# Fitting a minibinder to a charged helical surface

How do you bind a surface where opposite charges sit side by side? The site on this target, a bacterial transcriptional activator domain-containing protein from unclassified Limnohabitans, places a row of arginines between acidic residues and nonpolar patches. A binder that displaces water from those charges has to offer them suitable partners in return.

Target sequence: MTSLYQAMLSQAVSGQMLSMRDVSQFSAGEIRQTLADLVAANRIDLANALAAAGQSLYPESEDILAISALLAEIQQDWTTAEDMLRKLVETQGDAATPFTWRHLIRVLRCQCEPGKAMLAAQQALTQHPQDDLLREELLSLQDLVSDQLPVEASRQMH

Starting minibinder, 91 residues: MKKYERFKEKIKKAVETGDFEAYERSRIKIDREVQRNKPLSELWYEFHPLLRAIGMGVVTDPEKRKKKLEAIIKEIEEKIKADPEKYKEIF

The predicted pose of the binder on its target:
Amino acid sequence: MTSLYQAMLSQAVSGQMLSMRDVSQFSAGEIRQTLADLVAANRIDLANALAAAGQSLYPESEDILAISALLAEIQQDWTTAEDMLRKLVETQGDAATPFTWRHLIRVLRCQCEPGKAMLAAQQALTQHPQDDLLREELLSLQDLVSDQLPVEASRQMH
Amino acid sequence: MKKYERFKEKIKKAVETGDFEAYERSRIKIDREVQRNKPLSELWYEFHPLLRAIGMGVVTDPEKRKKKLEAIIKEIEEKIKADPEKYKEIF
Repeated sequence: MTSLYQAMLSQAVSGQMLSMRDVSQFSAGEIRQTLADLVAANRIDLANALAAAGQSLYPESEDILAISALLAEIQQDWTTAEDMLRKLVETQGDAATPFTWRHLIRVLRCQCEPGKAMLAAQQALTQHPQDDLLREELLSLQDLVSDQLPVEASRQMH
Repeated sequence: MKKYERFKEKIKKAVETGDFEAYERSRIKIDREVQRNKPLSELWYEFHPLLRAIGMGVVTDPEKRKKKLEAIIKEIEEKIKADPEKYKEIF
């Protein structure tokens, strides 16, 4: 448990809000870990408040973008989750991890955008041609998109 | 009853080790199984972020992990009970 976590819980009891100055004393990593702990404790209200502060303090932080996307997903805010993950992919550039790509693919799937999810999986495999989980993502999406084709095309057995 | 019971058992297996790589392999299989069943895929998409948090190994104590999983499954089943017409085809 971080000292920020205890301060957030104390704020909830006392009714006194932590200031931006109070939160600014913590690193992006400490804020990320505290957000994860608040989510695990089902304190989404406190997580939303801290996430807003984290995004203001560390707008380009990979840690903050990643946890903010998870928080949006938990609340079924798929559009916000996608925006955060696309910023994360852009920030990471050629170093974007298979995990980040799979996270984006999943959010696109949750929005019922299998075509966009399949395109993202293809892009991810260009960067990570040896990643078996990304390959399984693509196969799953190809099956889904294939189901939308005429029956005779989908019945070919080999 | 077969589709939901299979889904529930796969969820339990996906989080049982607390190993993130094992979770991701199981999650992709669950995605593939439920993707053509809209009520089931919607349940999966709604609850999978909480399940991933358990599967990522954030909860290291196996008994706490089991209790959190049981709470999530209870929440899923209460959601199903609240709208029997929407979920009738997963049984």

All structures and binding outcomes here are predictions from modeled interfaces, not measurements. The binder meets the target mainly through its second and third helices, and each round makes substitutions in the current lead, the best design so far.

Round 1. If I28L goes ahead, the starting design is predicted to remain the better binder. On helix 2, either side chain rests against target L133, E136 and E137, but with leucine, binder Q35 loses hydrogen bonds to target R109 and the S140 backbone. Moving the side chain's branch point may shift how the helix sits.

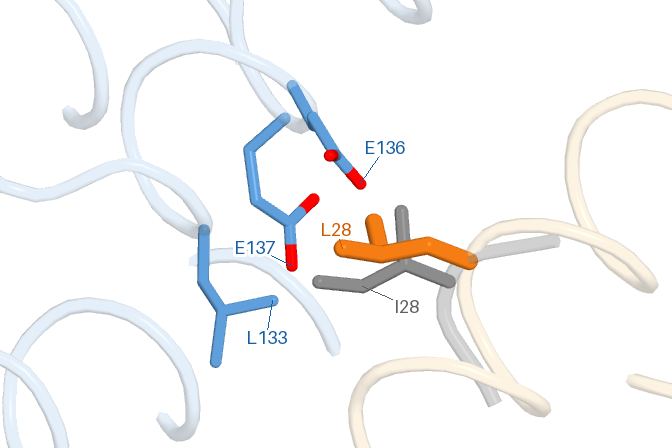
I28L beside target L133, E136 and E137, with the old side chain gray, the new one orange and target residues blue. Each close-up shows one of several predicted models, with close polar atoms joined by dashes; the description keeps to bonds found in a majority of the models.

Round 2. The binder is altered by R25A, and its predicted grip loosens. On helix 2, R25 forms a salt bridge with target D132 and leans on L133. Alanine has neither the charge nor the reach, and the variant cannot be reliably placed on the target.

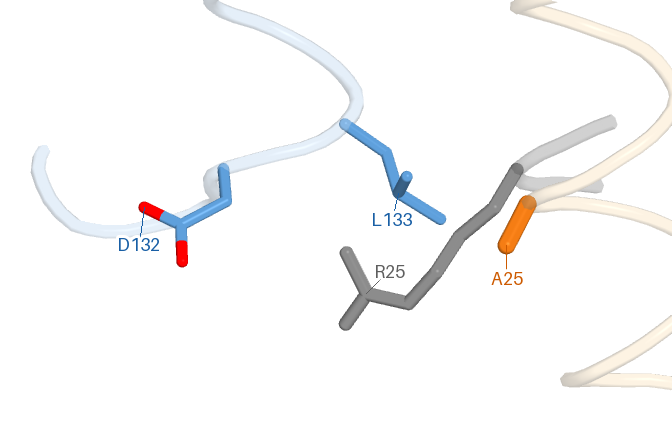
R25A with target D132 and L133.

Round 3. When it comes to D31T with L50V, predicted binding gets worse. D31 on helix 2 pairs with target R106, while L50 on helix 3 only grazes target I74. Both replacements are beta-branched, which helices tend to disfavor, but without a dependable model of the complex the cause stays open.

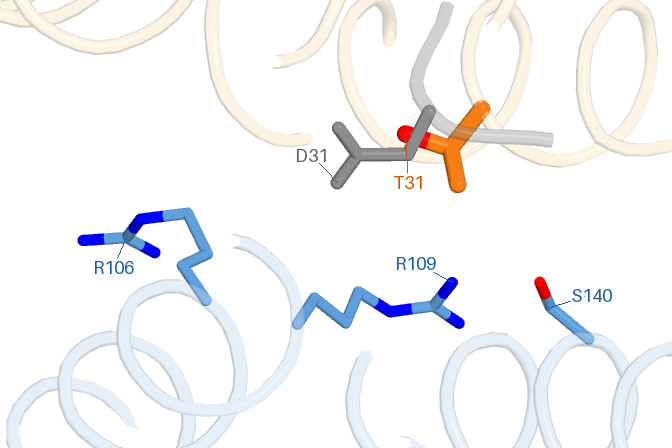
D31T with target R106, R109 and S140.

Round 4. When F47Y and K64E are introduced, the modeled complex is about as tight as before. Neither position, on helices 3 and 4 respectively, touches the target consistently before or after. Binder V58 picks up contact with target A40, but the starting design remains the current lead.

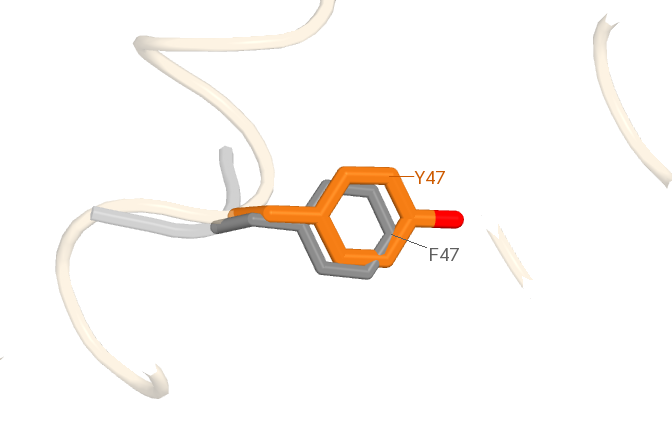
F47Y, with no target residue near enough to draw.

Round 5. If Y45R goes ahead, the current lead is predicted to be outperformed. The helix 3 tyrosine lies against target R109 and C110. Arginine instead lies along W78 and C110 and hydrogen-bonds to the C110 backbone, so a long stem with a donor at its tip seems to suit this spot. Y45R is carried forward.

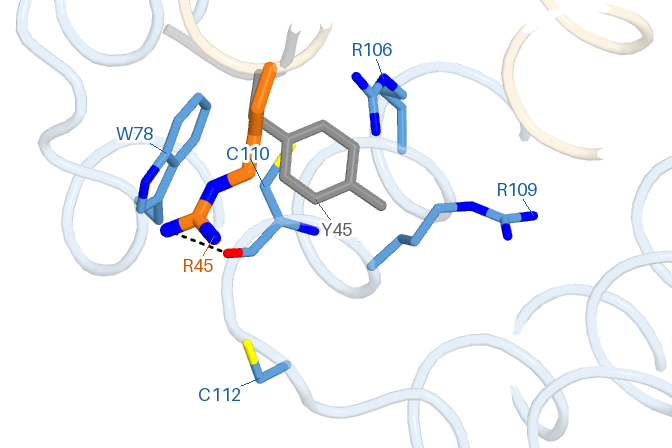
Y45R with target W78, R109 and C110.

Round 6. Q35N and L50I alter the binder together, and its predicted hold slackens. On helix 2, the shorter asparagine still reaches target R109 and L144 but loses glutamine's hydrogen bonds to S140. Isoleucine gives up leucine's contact with target I74. Either loss could be responsible.

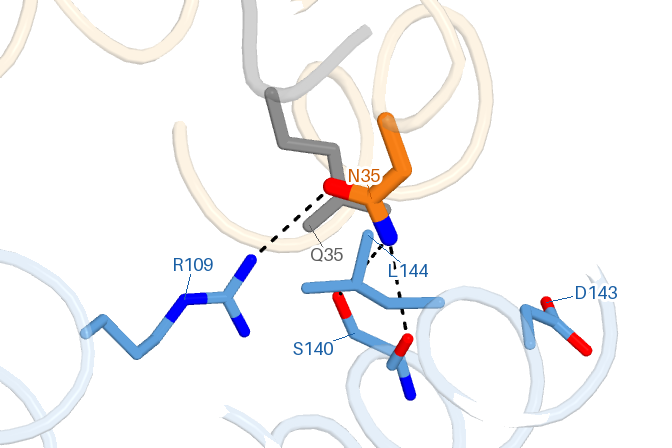
Q35N with target R109, S140 and L144.

Round 7. With R52E, predicted binding gets better. In the current lead, this helix 3 arginine rests against target F99 and H103. Glutamate hydrogen-bonds to H103 and forms a salt bridge with target R106, which also trades binder D31 for E24 as a partner. That arrangement apparently outweighs having target E73 nearby, and R52E is kept.

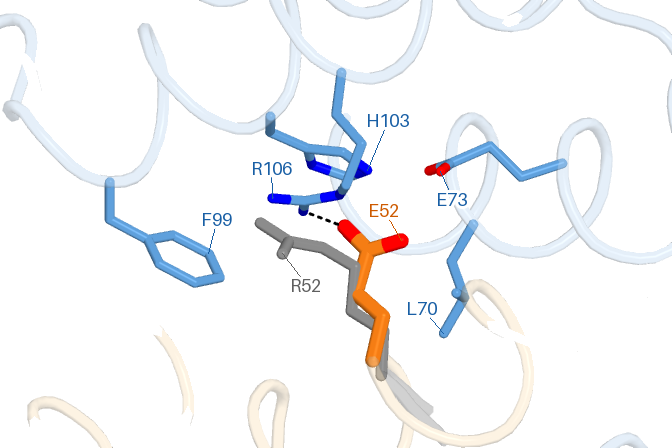
R52E with target E73, F99, H103 and R106.

Round 8. When D31S and S41M are introduced, the predicted complex is tighter. Serine keeps contact with target R109 while removing a negative charge near target E137, and the aspartate it replaces is no longer paired with R106. On helix 3, methionine reaches target C110 from a position that had no stable contact. Either may help, and both join the current lead.

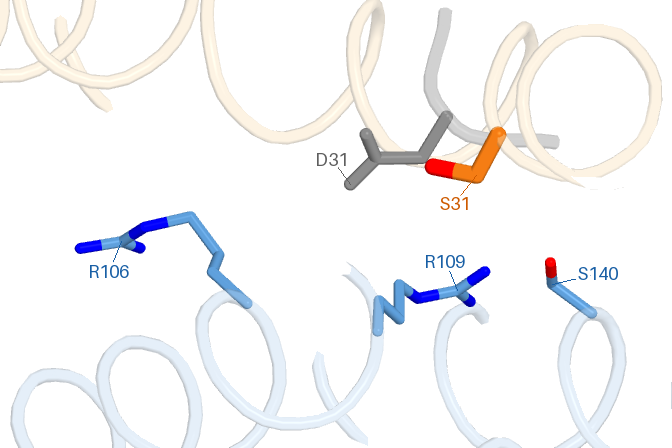
D31S with target R106, R109 and S140.

Round 9. If Q35I goes ahead, the current lead is expected to stay the better binder. Glutamine hydrogen-bonds to the side chain and backbone of target R109. Isoleucine nestles against target C112, P114 and L144, but nonpolar contact seems a poor exchange for those bonds.

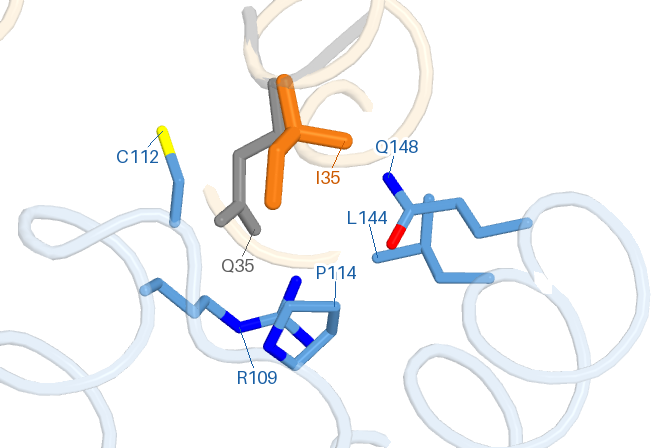
Q35I with target R109, C112, P114 and L144.

Round 10. The binder takes on E21R and M56D, and its modeled grip loosens. Both add salt bridges, R21 on helix 2 to target D132 and D56 on helix 3 to target R106. However, binder E24 loses its own bridge to R106, and binder F20 leaves target F99. New charge pairs may come at the cost of more useful contacts.

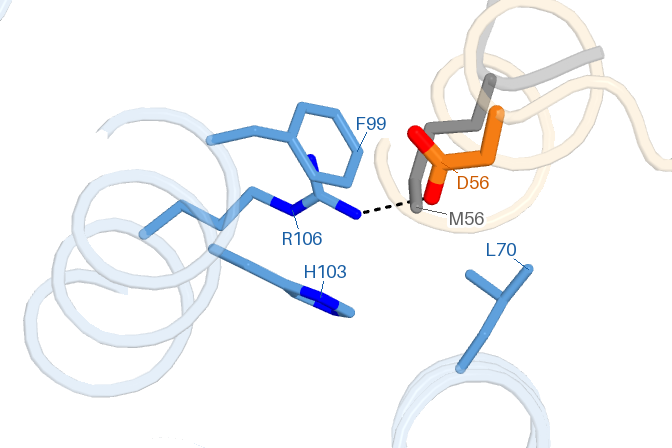
M56D with target L70, F99, H103 and R106.

Round 11. As for P49Y with M56R, predicted binding gets far worse. On helix 3, proline fits against target E73, I74 and W78, whereas tyrosine retains only I74. Arginine stays by target F99 and hydrogen-bonds to H103, while binder K68 loses its bond to the target A40 backbone. The bulkier pair may force the binder to sit differently.

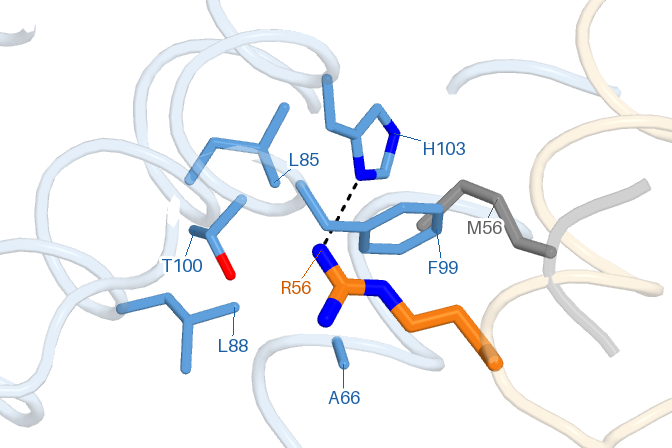
M56R, with the old binder laid onto the new pose, near target A66, F99 and H103.

Round 12. When R45E is introduced, the predicted complex is far weaker. Glutamate only brushes target C110, losing arginine's contact with W78 and its hydrogen bond to the C110 backbone. A carboxylate cannot donate to a backbone carbonyl, which probably explains part of the drop.

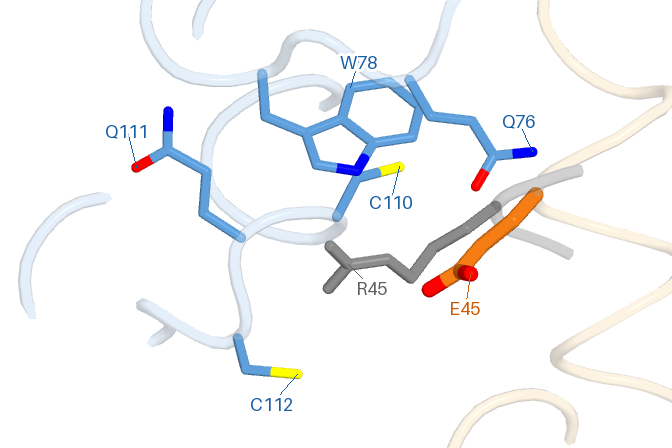
R45E with target Q76, W78 and C110.

Round 13. If F20V goes ahead, the current lead keeps its predicted advantage. The helix 2 phenylalanine sits against target F99, which the smaller valine scarcely reaches. Losing that aromatic contact is the likely cost.

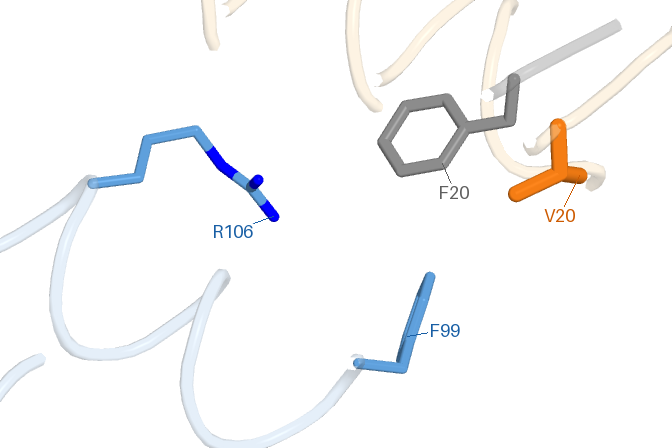
F20V with target F99 and R106.

Round 14. The binder is altered by E24Q, and its predicted grip loosens sharply. E24 on helix 2 forms salt bridges with target R102 and R106, while glutamine merely touches L133. Binder E52 also loses its hydrogen bond to target H103. Since glutamate and glutamine are similar in size, charge appears to be what matters.

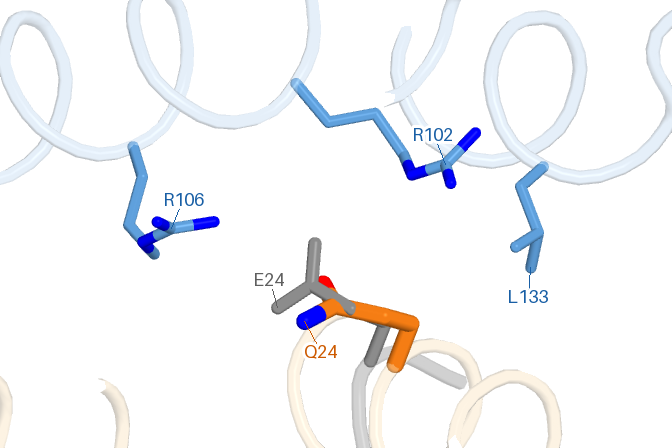
E24Q with target R102, R106 and L133.

Round 15. When it comes to Q35E with L51A, predicted binding improves. Glutamate keeps contact with target L144 and turns hydrogen bonding to R109 into a salt bridge, while binder S31 gains a hydrogen bond to the same arginine. Position 51 on helix 3 has no lasting target contact either way, though it could act indirectly. Both substitutions are kept, and their effects cannot be separated.

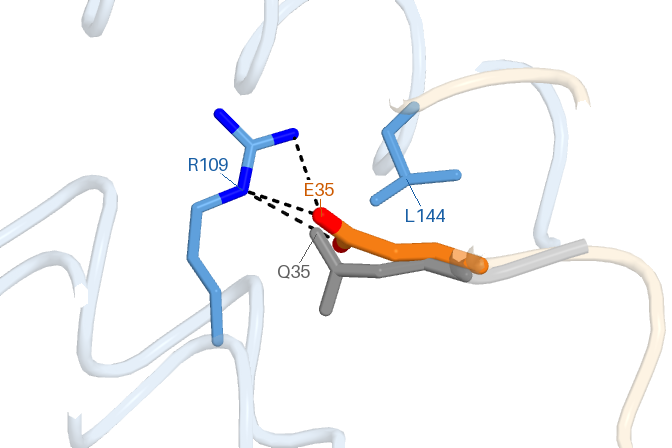
Q35E with target R109 and L144.

Round 16. When M56A is introduced, the modeled complex is much weaker. In the current lead, methionine spreads across target A66, I67, L70 and F99, and its backbone hydrogen-bonds to target R32. Alanine just skims target R32 and F99, presumably leaving the nonpolar patch unfilled.

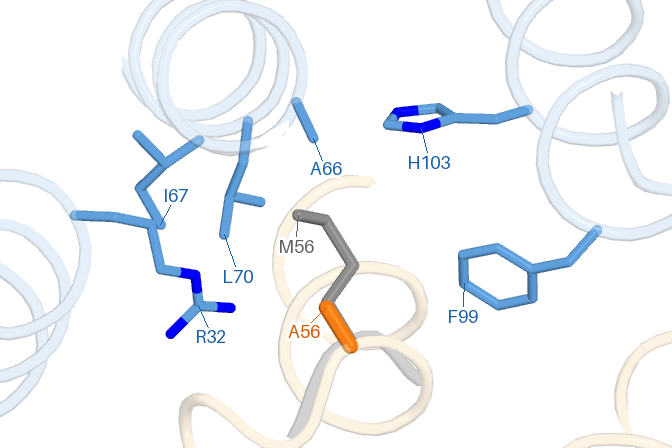
M56A with target R32, A66, I67, L70 and F99.

Round 17. If F20L goes ahead, the current lead is predicted to remain the stronger binder. Phenylalanine now touches both target F99 and R106, and leucine holds on to neither. Together with the valine result, this suggests that the ring's size and flat face matter beyond simple hydrophobicity.

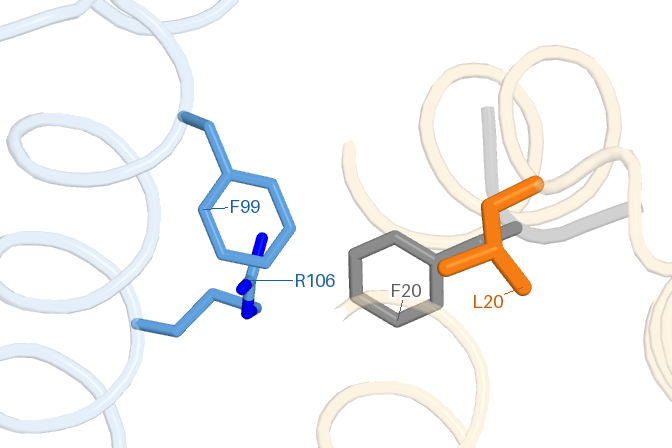
F20L with target F99 and R106.

The best design is the one from round 15, carrying D31S, Q35E, S41M, Y45R, L51A and R52E. It is predicted to bind far better than the start, and its interface is modeled with confidence.

Final sequence: MKKYERFKEKIKKAVETGDFEAYERSRIKISREVERNKPLMELWREFHPLAEAIGMGVVTDPEKRKKKLEAIIKEIEEKIKADPEKYKEIF

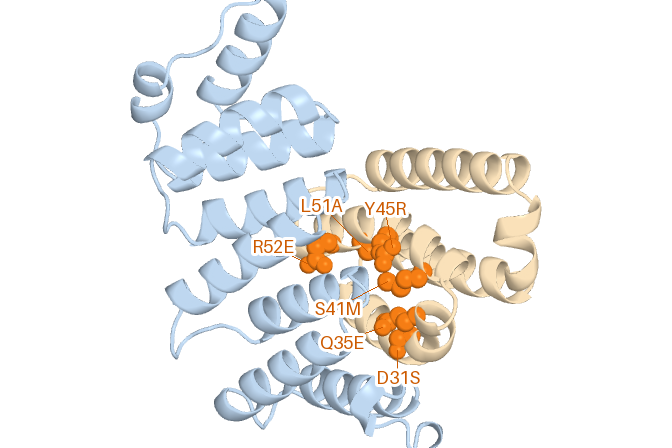
The final complex, with the target pale blue, the binder pale orange and the substituted side chains as orange spheres.

What does this target want? The predictions favor acidic side chains facing its arginines: binder E24 for target R102 and R106, E52 for R106, and probably E35 for R109. They also favor arginine at binder position 45 to reach target W78 and the C110 backbone, a long nonpolar methionine at 56 for the patch around target L70, and an aromatic ring at 20 against target F99. Binder R25 and I28 are worth keeping beside target L133 and E136. A small serine at 31 and methionine at 41 are supported only as a pair.

The predictions argue against neutralizing binder position 24, making 45 acidic, trading polar contacts at 35 for nonpolar ones, or shrinking 20, 25 or 56. Charged residues at 56 and a bulky ring at 49 also look unfavorable, although each appears only alongside another substitution.